Fitting a minibinder to a DUF4440 domain-containing protein

A site that mixes oily side chains with charged ones and exposed backbone poses a double problem: a binder must cover the nonpolar surface while leaving nearby polar groups with partners or access to water. The target here, a DUF4440 domain-containing protein from Bacteria candidate phyla, presented such a site. Nothing was measured in a lab; the structures were predicted, and each outcome was judged from a computed rating of the interface.

Target sequence: MKDEKWGEVLDRILTNFKVLSREQTKEGVSDIETLIFEAPIGKIKMVRTVKPVVLDKKIIGAHRRGKSAAQYEYIYSPDEKSSTLAVYREVGGEWEAVDADNLIK

Starting minibinder, 75 residues long: PPSIIISPGGRVILLLSILIYVKNDDDDDIDPFNLSYRIVEDDGDYYAYFYDANGNVYEFELDEELYRLLERAAQ

Computed backbone of the complex, before any changes:
Amino acid sequence: MKDEKWGEVLDRILTNFKVLSREQTKEGVSDIETLIFEAPIGKIKMVRTVKPVVLDKKIIGAHRRGKSAAQYEYIYSPDEKSSTLAVYREVGGEWEAVDADNLIK
Amino acid sequence: PPSIIISPGGRVILLLSILIYVKNDDDDDIDPFNLSYRIVEDDGDYYAYFYDANGNVYEFELDEELYRLLERAAQ
Repeated sequence: MKDEKWGEVLDRILTNFKVLSREQTKEGVSDIETLIFEAPIGKIKMVRTVKPVVLDKKIIGAHRRGKSAAQYEYIYSPDEKSSTLAVYREVGGEWEAVDADNLIK
Repeated sequence: PPSIIISPGGRVILLLSILIYVKNDDDDDIDPFNLSYRIVEDDGDYYAYFYDANGNVYEFELDEELYRLLERAAQ
């Protein structure tokens, strides 16, 4: 999701719903924005994650004997980014993923 | 300037429009804030249908409570 598109969505949410929480964090190379607001169907959480596109993945493994897993080094695009948006609804005190094909029932 | 007052039914329409927009992230032709919609009751099942300018149809299955909110907003 492009920054401009997210800005449009965010502006509409801020204007029309009661926003309960808005947080921005960084986890490694990822920028994460979490928005929680009240909607007629209950509390909605949106999590936007923006990270550089992975150009290459290199194995930087320790010797397998005595080590359980391969380790990787990632080569990132300096210009190209990818973004995801996850949407959840609170049901019974838990966050459930919202499926756009069967959103409400 | 943002809208000052929106009904509960209007908020449902806005939320569903936003979900169509975010699901169709790679389609730049969708204006989620100008979609037409209609609601349908069919033998105890409740639906909302949204239409974009290209003729695509987006269906949501609703519970009765949400349907009645939209019905009141559509007066």

In the starting model, the binder's first helix supplied most of the contacts, reaching target K5, E8, N16, F17 and the stretch from A39 to I41. Its fourth strand and second helix met the target's C-terminal end. Each mutant was made from the best design so far, called the incumbent, and compared with it.

The V12W mutant was level with the incumbent by the score and was not kept. In the first helix, valine had touched target P40, and tryptophan also reached I41 and I104. Other contacts disappeared, including the salt bridge from binder D25 to target K5, which may have offset the wider coverage.

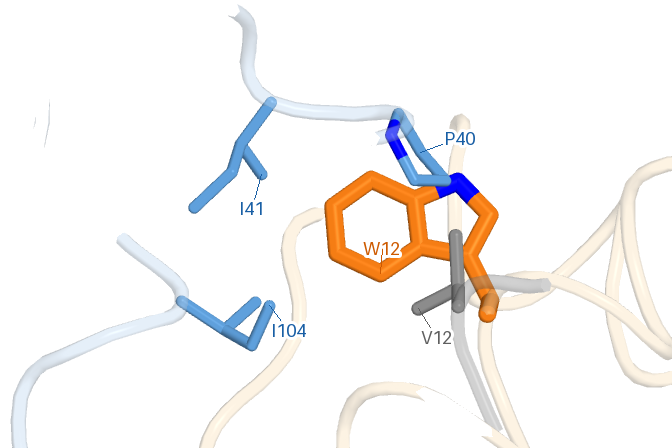
V12W beside target P40, I41 and I104, with the old side chain gray, the new one orange and target residues blue. Here and below, any dashes link polar atoms that lie close in one sampled model; the text goes by what most predictions agree on, which may be fewer bonds.

L14I/D31N/D63S was a better predicted binder and became the incumbent. In the first helix, isoleucine kept leucine's contacts with target N16 and F17. The two loop aspartates had contributed little, whereas N31 hydrogen-bonded to target E8 and S63 to the backbone of target N102 and L103. Binder E61 also gained a backbone hydrogen bond with target K105, and binder E65 a salt bridge with target R89. Neutral hydrogen-bond donors plausibly suited these spots better than carboxylates, although no edit was tested alone.

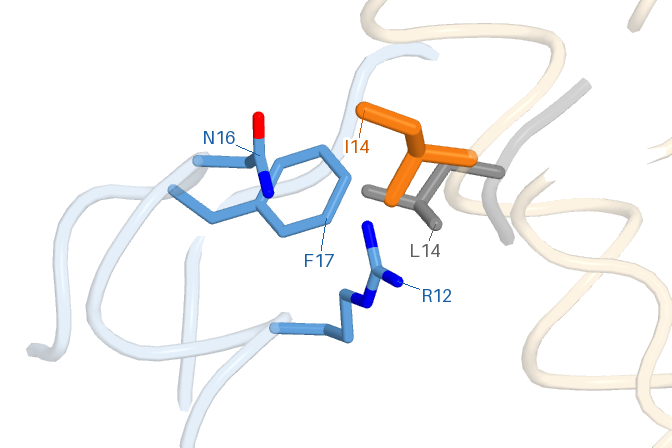
L14I with target R12, N16 and F17.

With L15A/L19F/N34M, computed binding went down sharply. Binder L15 had rested against target A39, P40 and I41, while its helix neighbor L19 only grazed target I104 and loop residue N34 only grazed target R12. The mutant could not be placed reliably, so its contacts were unknown. Losing leucine's nonpolar bulk was one possible cause.

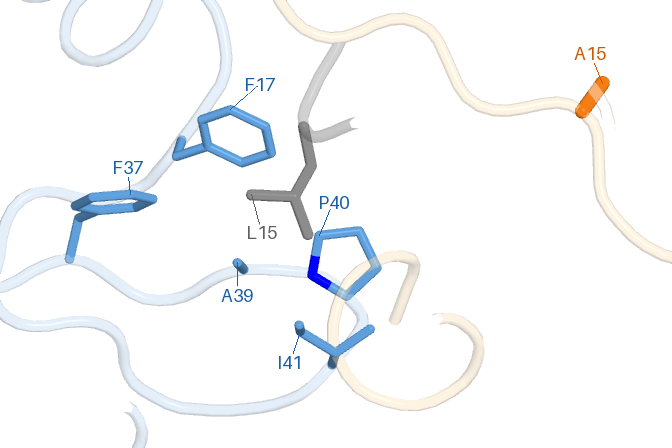
L15A laid onto the earlier design's pose, near target F17, F37, A39, P40 and I41.

R11D/L15F/Y21A, all in the first helix, was computed to be unfavorable. Aspartate touched target P40 but gave up arginine's hydrogen bond to the N16 backbone and its contact with F17. Phenylalanine added target F37 and I44 to leucine's partners. Alanine kept a backbone hydrogen bond to target K5 but lost tyrosine's packing against K5 and V9 and its hydrogen bond to E8. The losses apparently outweighed the added nonpolar contact.

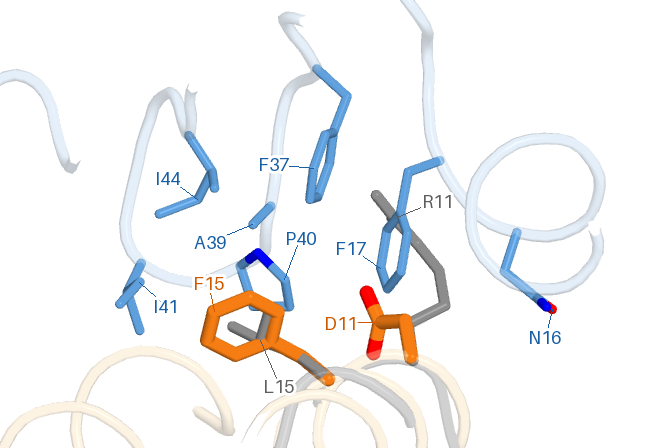
L15F and R11D among target N16, F17, F37, P40 and I44.

L66D was expected to hurt greatly. In the second helix, leucine had lain against target L103; aspartate merely brushed P40 and I41, and the binder shifted on the target. The hydrogen bonds from binder N31 to target E8 and binder E61 to target K105 were lost. Taking a charge out of water is costly, which probably made aspartate a poor fit for this nonpolar spot.

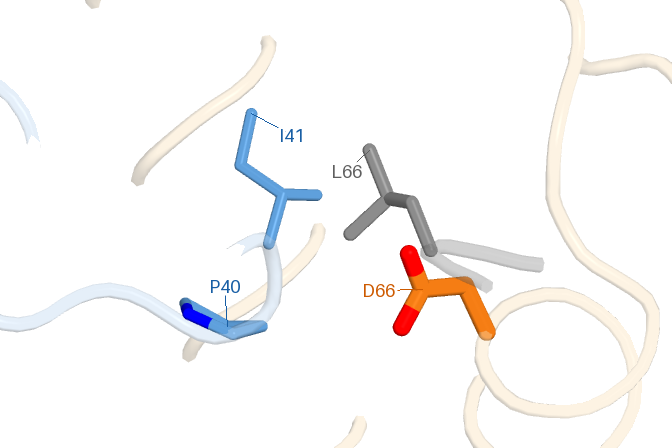
L66D near target P40 and I41, with the old binder laid onto the new pose.

L69V left computed binding essentially unchanged, and the incumbent stayed. Both side chains reached target I41 from the second helix, suggesting that a smaller nonpolar residue was enough there.

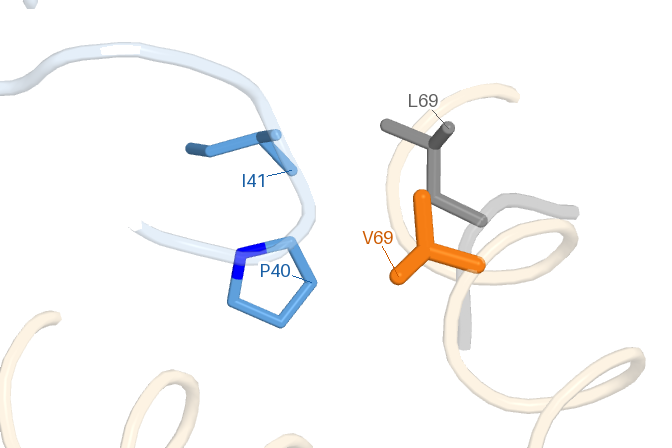
L69V near target P40 and I41, with the old binder superposed on the new pose.

I14T was computed to be neutral and was not carried forward. Threonine met target N16 and F17 from the first helix, as isoleucine had. Both residues branch at the beta carbon, and that shared shape may have allowed a more polar side chain to serve.

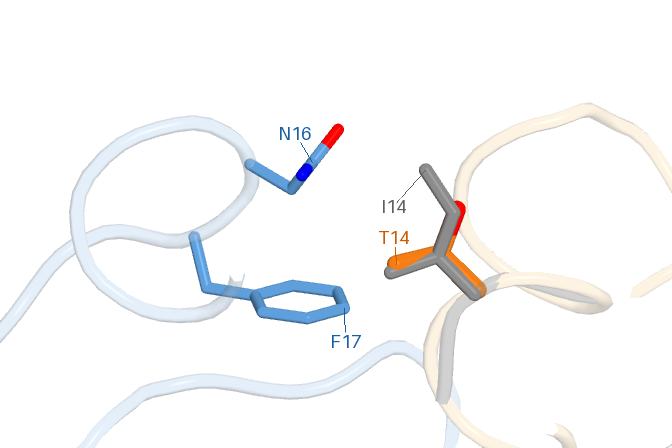
I14T beside target N16 and F17.

D25E was superior by the score and joined the earlier three edits in the incumbent. In the loop after the first helix, both acids touched target M1 and hydrogen-bonded to its backbone. The aspartate's salt bridge with target K5 gave way to a hydrogen bond from the E25 backbone, while binder Y21 and N24 lost their own backbone bonds to K5. The extra methylene may have let the loop settle more comfortably, but the contacts did not clearly explain the gain.

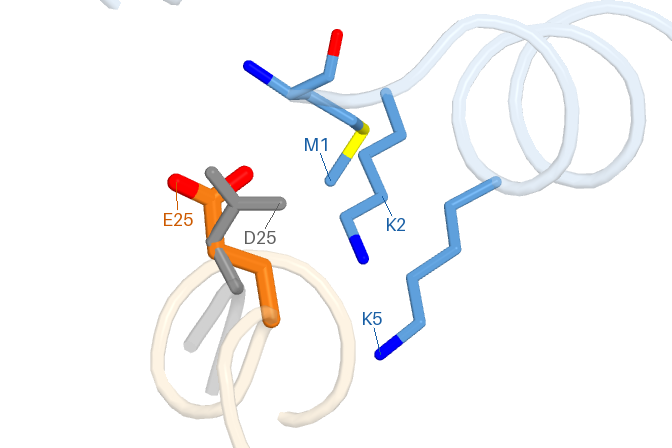
D25E with target M1, K2 and K5.

I14S/V22Y/E25L was a far poorer predicted binder, with no trustworthy placement on the target. In the incumbent, binder I14 had contacted target N16 and F17, binder V22 had met target M1 and L85, and binder E25 had bonded to the M1 backbone. Serine offers less packing surface, tyrosine needs more room, and leucine's side chain cannot hydrogen-bond, so any of the three could have contributed.

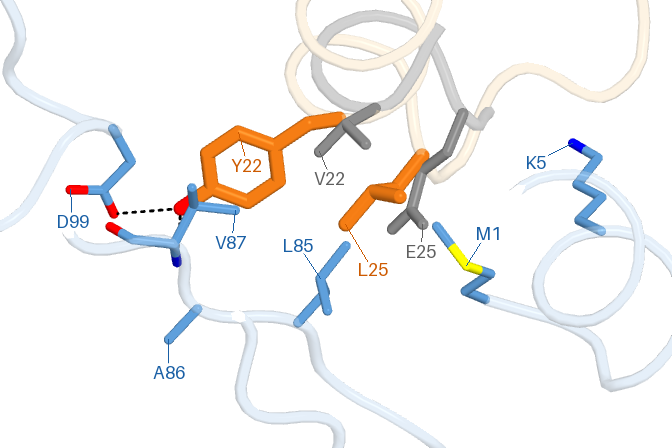
V22Y and E25L with target M1, K5, L85, V87 and D99.

L15F/R38Y/V40F was computed to be strongly unfavorable. It enlarged the leucine facing target A39, P40 and I41 and put aromatic rings at two second-strand positions that had no consistent target contact. The predicted complex was too uncertain to reveal the cause.

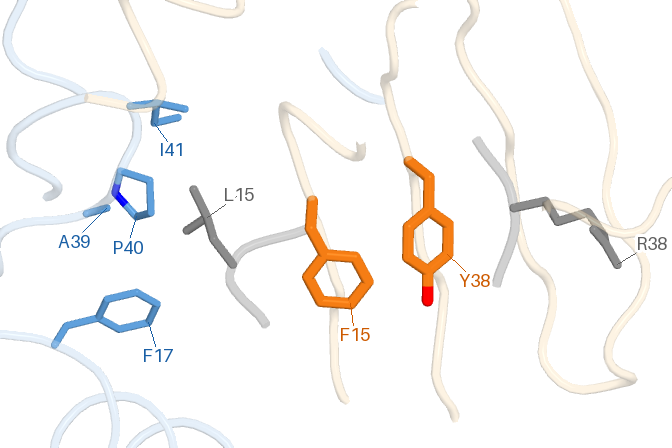
L15F and R38Y laid onto the earlier design's pose, with target F17, A39, P40 and I41.

For K23L, computed binding went down. Near the end of the first helix, lysine had touched target A100 and formed a salt bridge with D101. Leucine instead met target V87, V98 and D99, and binder D28 lost its salt bridge with target K5. The new contacts seemingly did not repay the lost charge pairs.

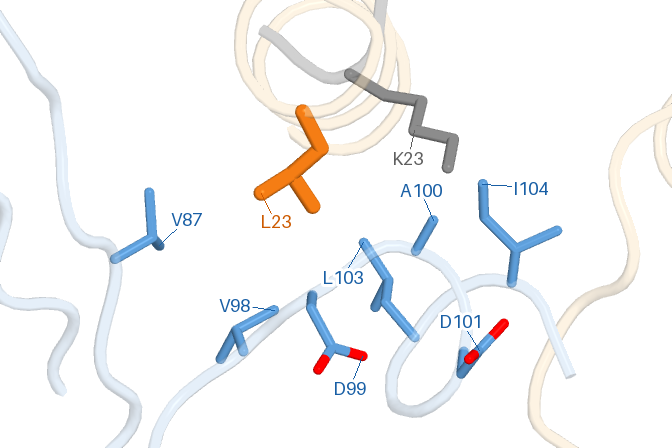
K23L among target V87, V98, D99, A100 and D101.

I30F was expected neither to help nor to hurt, and was not adopted. Neither side chain held a contact with the target from this loop position. Nearby binder N31 and F33 picked up contacts with target E8, without evident benefit.

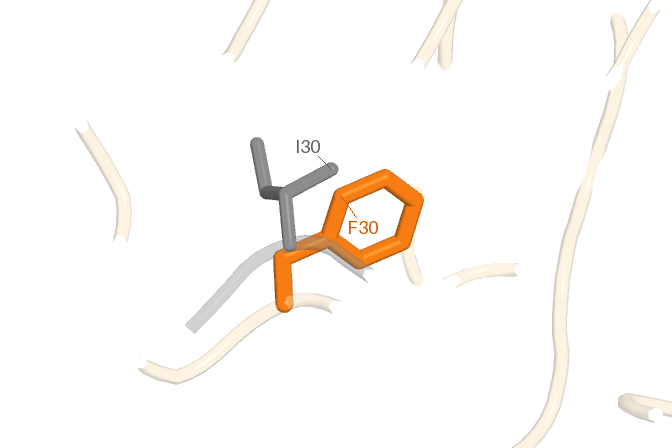
I30F, with no target residue close enough to be drawn.

R11P/L15F/L35S was much inferior by the score. Binder position 11 only skimmed the target before and after, and loop position 35 had no lasting contact in either form. Phenylalanine added target F17, F37 and I44, but binder S63 lost a hydrogen bond to the target L103 backbone, and the second helix lost contacts with target R89 and P40. Proline may have disturbed the first helix, or serine the binder's own packing; the edits could not be separated.

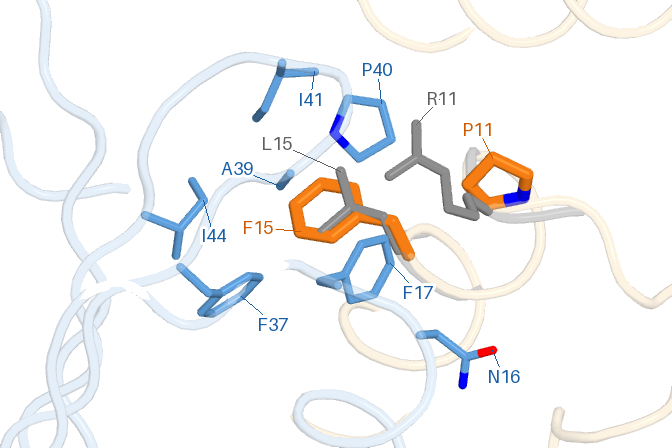
L15F and R11P near target N16, F17, F37, P40 and I44.

L15F/Y21A/V22I was a poorer predicted binder. Phenylalanine again extended to target F37 and I44, and isoleucine preserved valine's contacts with target M1 and L85. Alanine, however, lost tyrosine's hydrogen bond to target E8 and hardly reached K5 or V9. That looked the likeliest cost, though this mutant alone could not establish it.

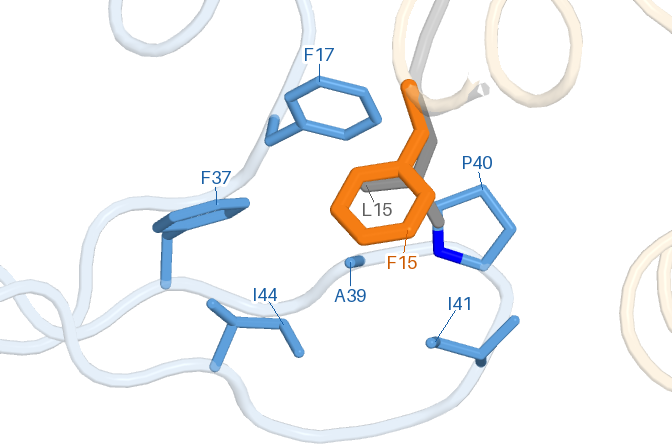
L15F with target F17, F37, A39, P40, I41 and I44.

Y21A by itself was computed to be highly unfavorable. Tyrosine had lain along target K5, E8 and V9 and hydrogen-bonded to E8, whereas alanine made only glancing contacts. Binder E25 and D28 also lost their bonds to target K5. A broad ring tipped with a hydroxyl appeared well matched to this partly charged helix face. The drop was larger than with L15F/Y21A/V22I, hinting that the other edits there had partly compensated.

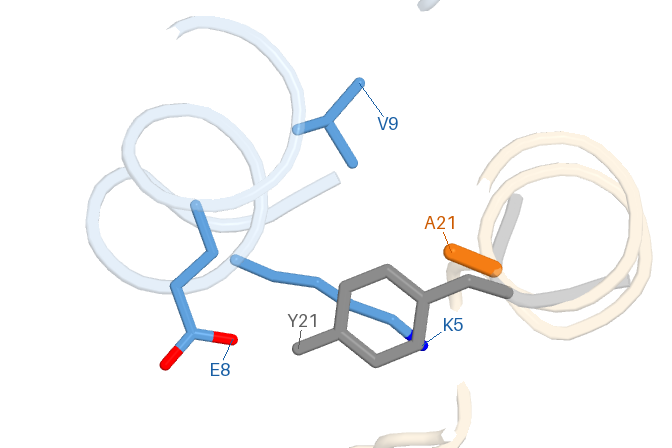
Y21A beside target K5, E8 and V9.

Computed binding fell steeply with L15F/Y21A/K23L. Phenylalanine once more spread over the patch around target F37 and I44, but alanine held only a backbone hydrogen bond to target K5, and leucine traded the salt bridge with target D101 for contact with I104. Y21A and K23L had each been unfavorable alone, and the larger ring did not rescue the pair.

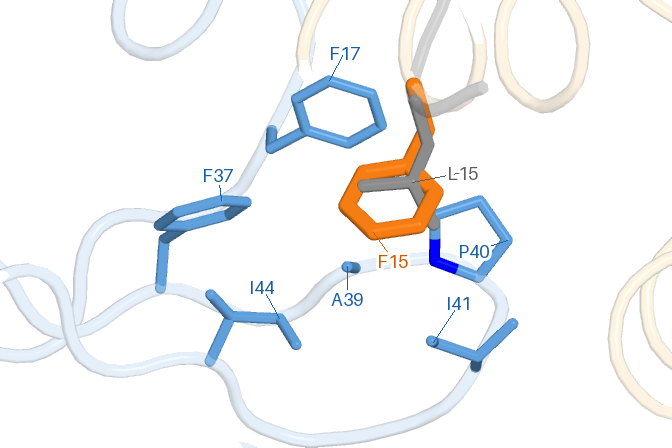
L15F amid target F17, F37, A39, P40, I41 and I44.

I18F was expected to hurt severely. From the middle of the first helix, isoleucine had lightly touched target V9, R12, I13, F17 and M46. Phenylalanine made firmer contact with M46 and reached L85 and V87, but binder L15 lost target A39 and P40, and binder V22 lost target M1. The ring may have found room only by displacing its own helix, a common risk when filling an apparent gap.

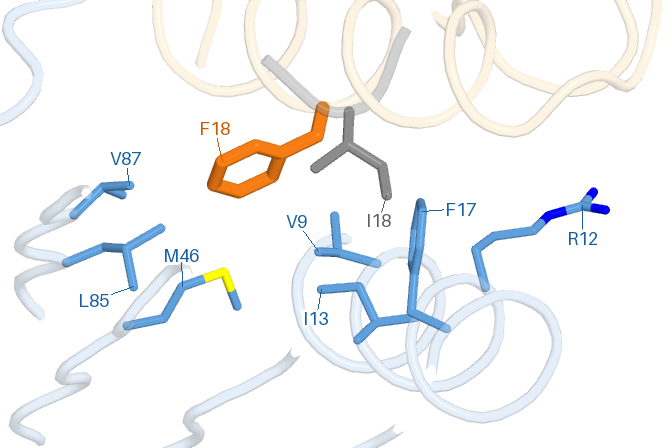
I18F among target V9, R12, I13, F17, M46, L85 and V87.

R11K was inferior by the score. In this incumbent, the first-helix arginine only brushed target N16, F17 and P40, while lysine lay against N16 and F17 and hydrogen-bonded to the N16 backbone. With the charge preserved and the contacts apparently improved, the interface offered no explanation.

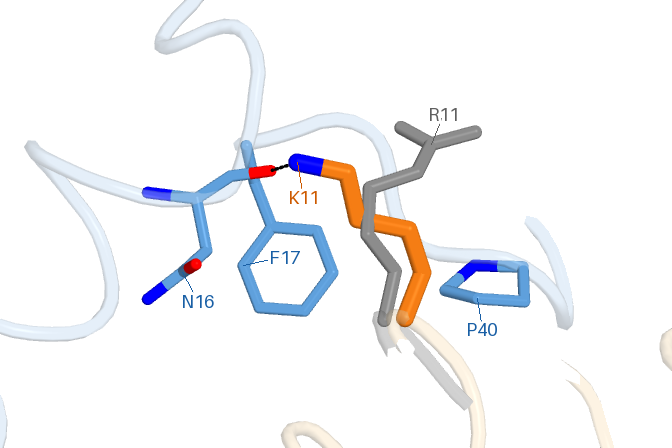
R11K near target N16, F17 and P40.

The best design overall was therefore L14I/D25E/D31N/D63S, a far better predicted binder than the start, with a confidently modelled interface.

Final sequence: PPSIIISPGGRVIILLSILIYVKNEDDDDINPFNLSYRIVEDDGDYYAYFYDANGNVYEFELSEELYRLLERAAQ

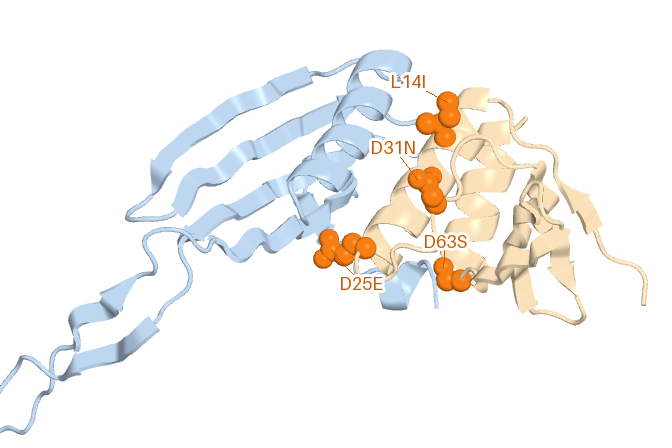
The whole final complex, with the target pale blue, the binder pale orange and side chains that differ from the start as orange spheres.

The predictions favored a first helix with tyrosine at binder position 21 against target K5, E8 and V9, lysine at 23 paired with target D101, and isoleucine rather than a bulky ring at 18. Arginine was preferred to lysine at 11, for unclear reasons. Moderate aliphatic side chains covered the nonpolar patches: binder L15 on target A39 to I41, binder V22 on target M1 and L85, and binder L66 on target L103. Around these, the predictions favored glutamate at binder position 25 by the target's N-terminus and, as a set, isoleucine at 14, asparagine at 31 and serine at 63, the serine bonding to the backbone of target N102 and L103.

Binder positions 12, 14, 30 and 69 tolerated the single edits tried, without predicted gain. The changes to avoid were trimming Y21, making K23 nonpolar, putting phenylalanine at 18 and putting an acid at 66. Phenylalanine at 15 was never tested alone, and although it touched more of the target, no mutant carrying it beat the incumbent. Overall, the predictions favored keeping the existing nonpolar fit and refining the polar loops around it over adding bulk.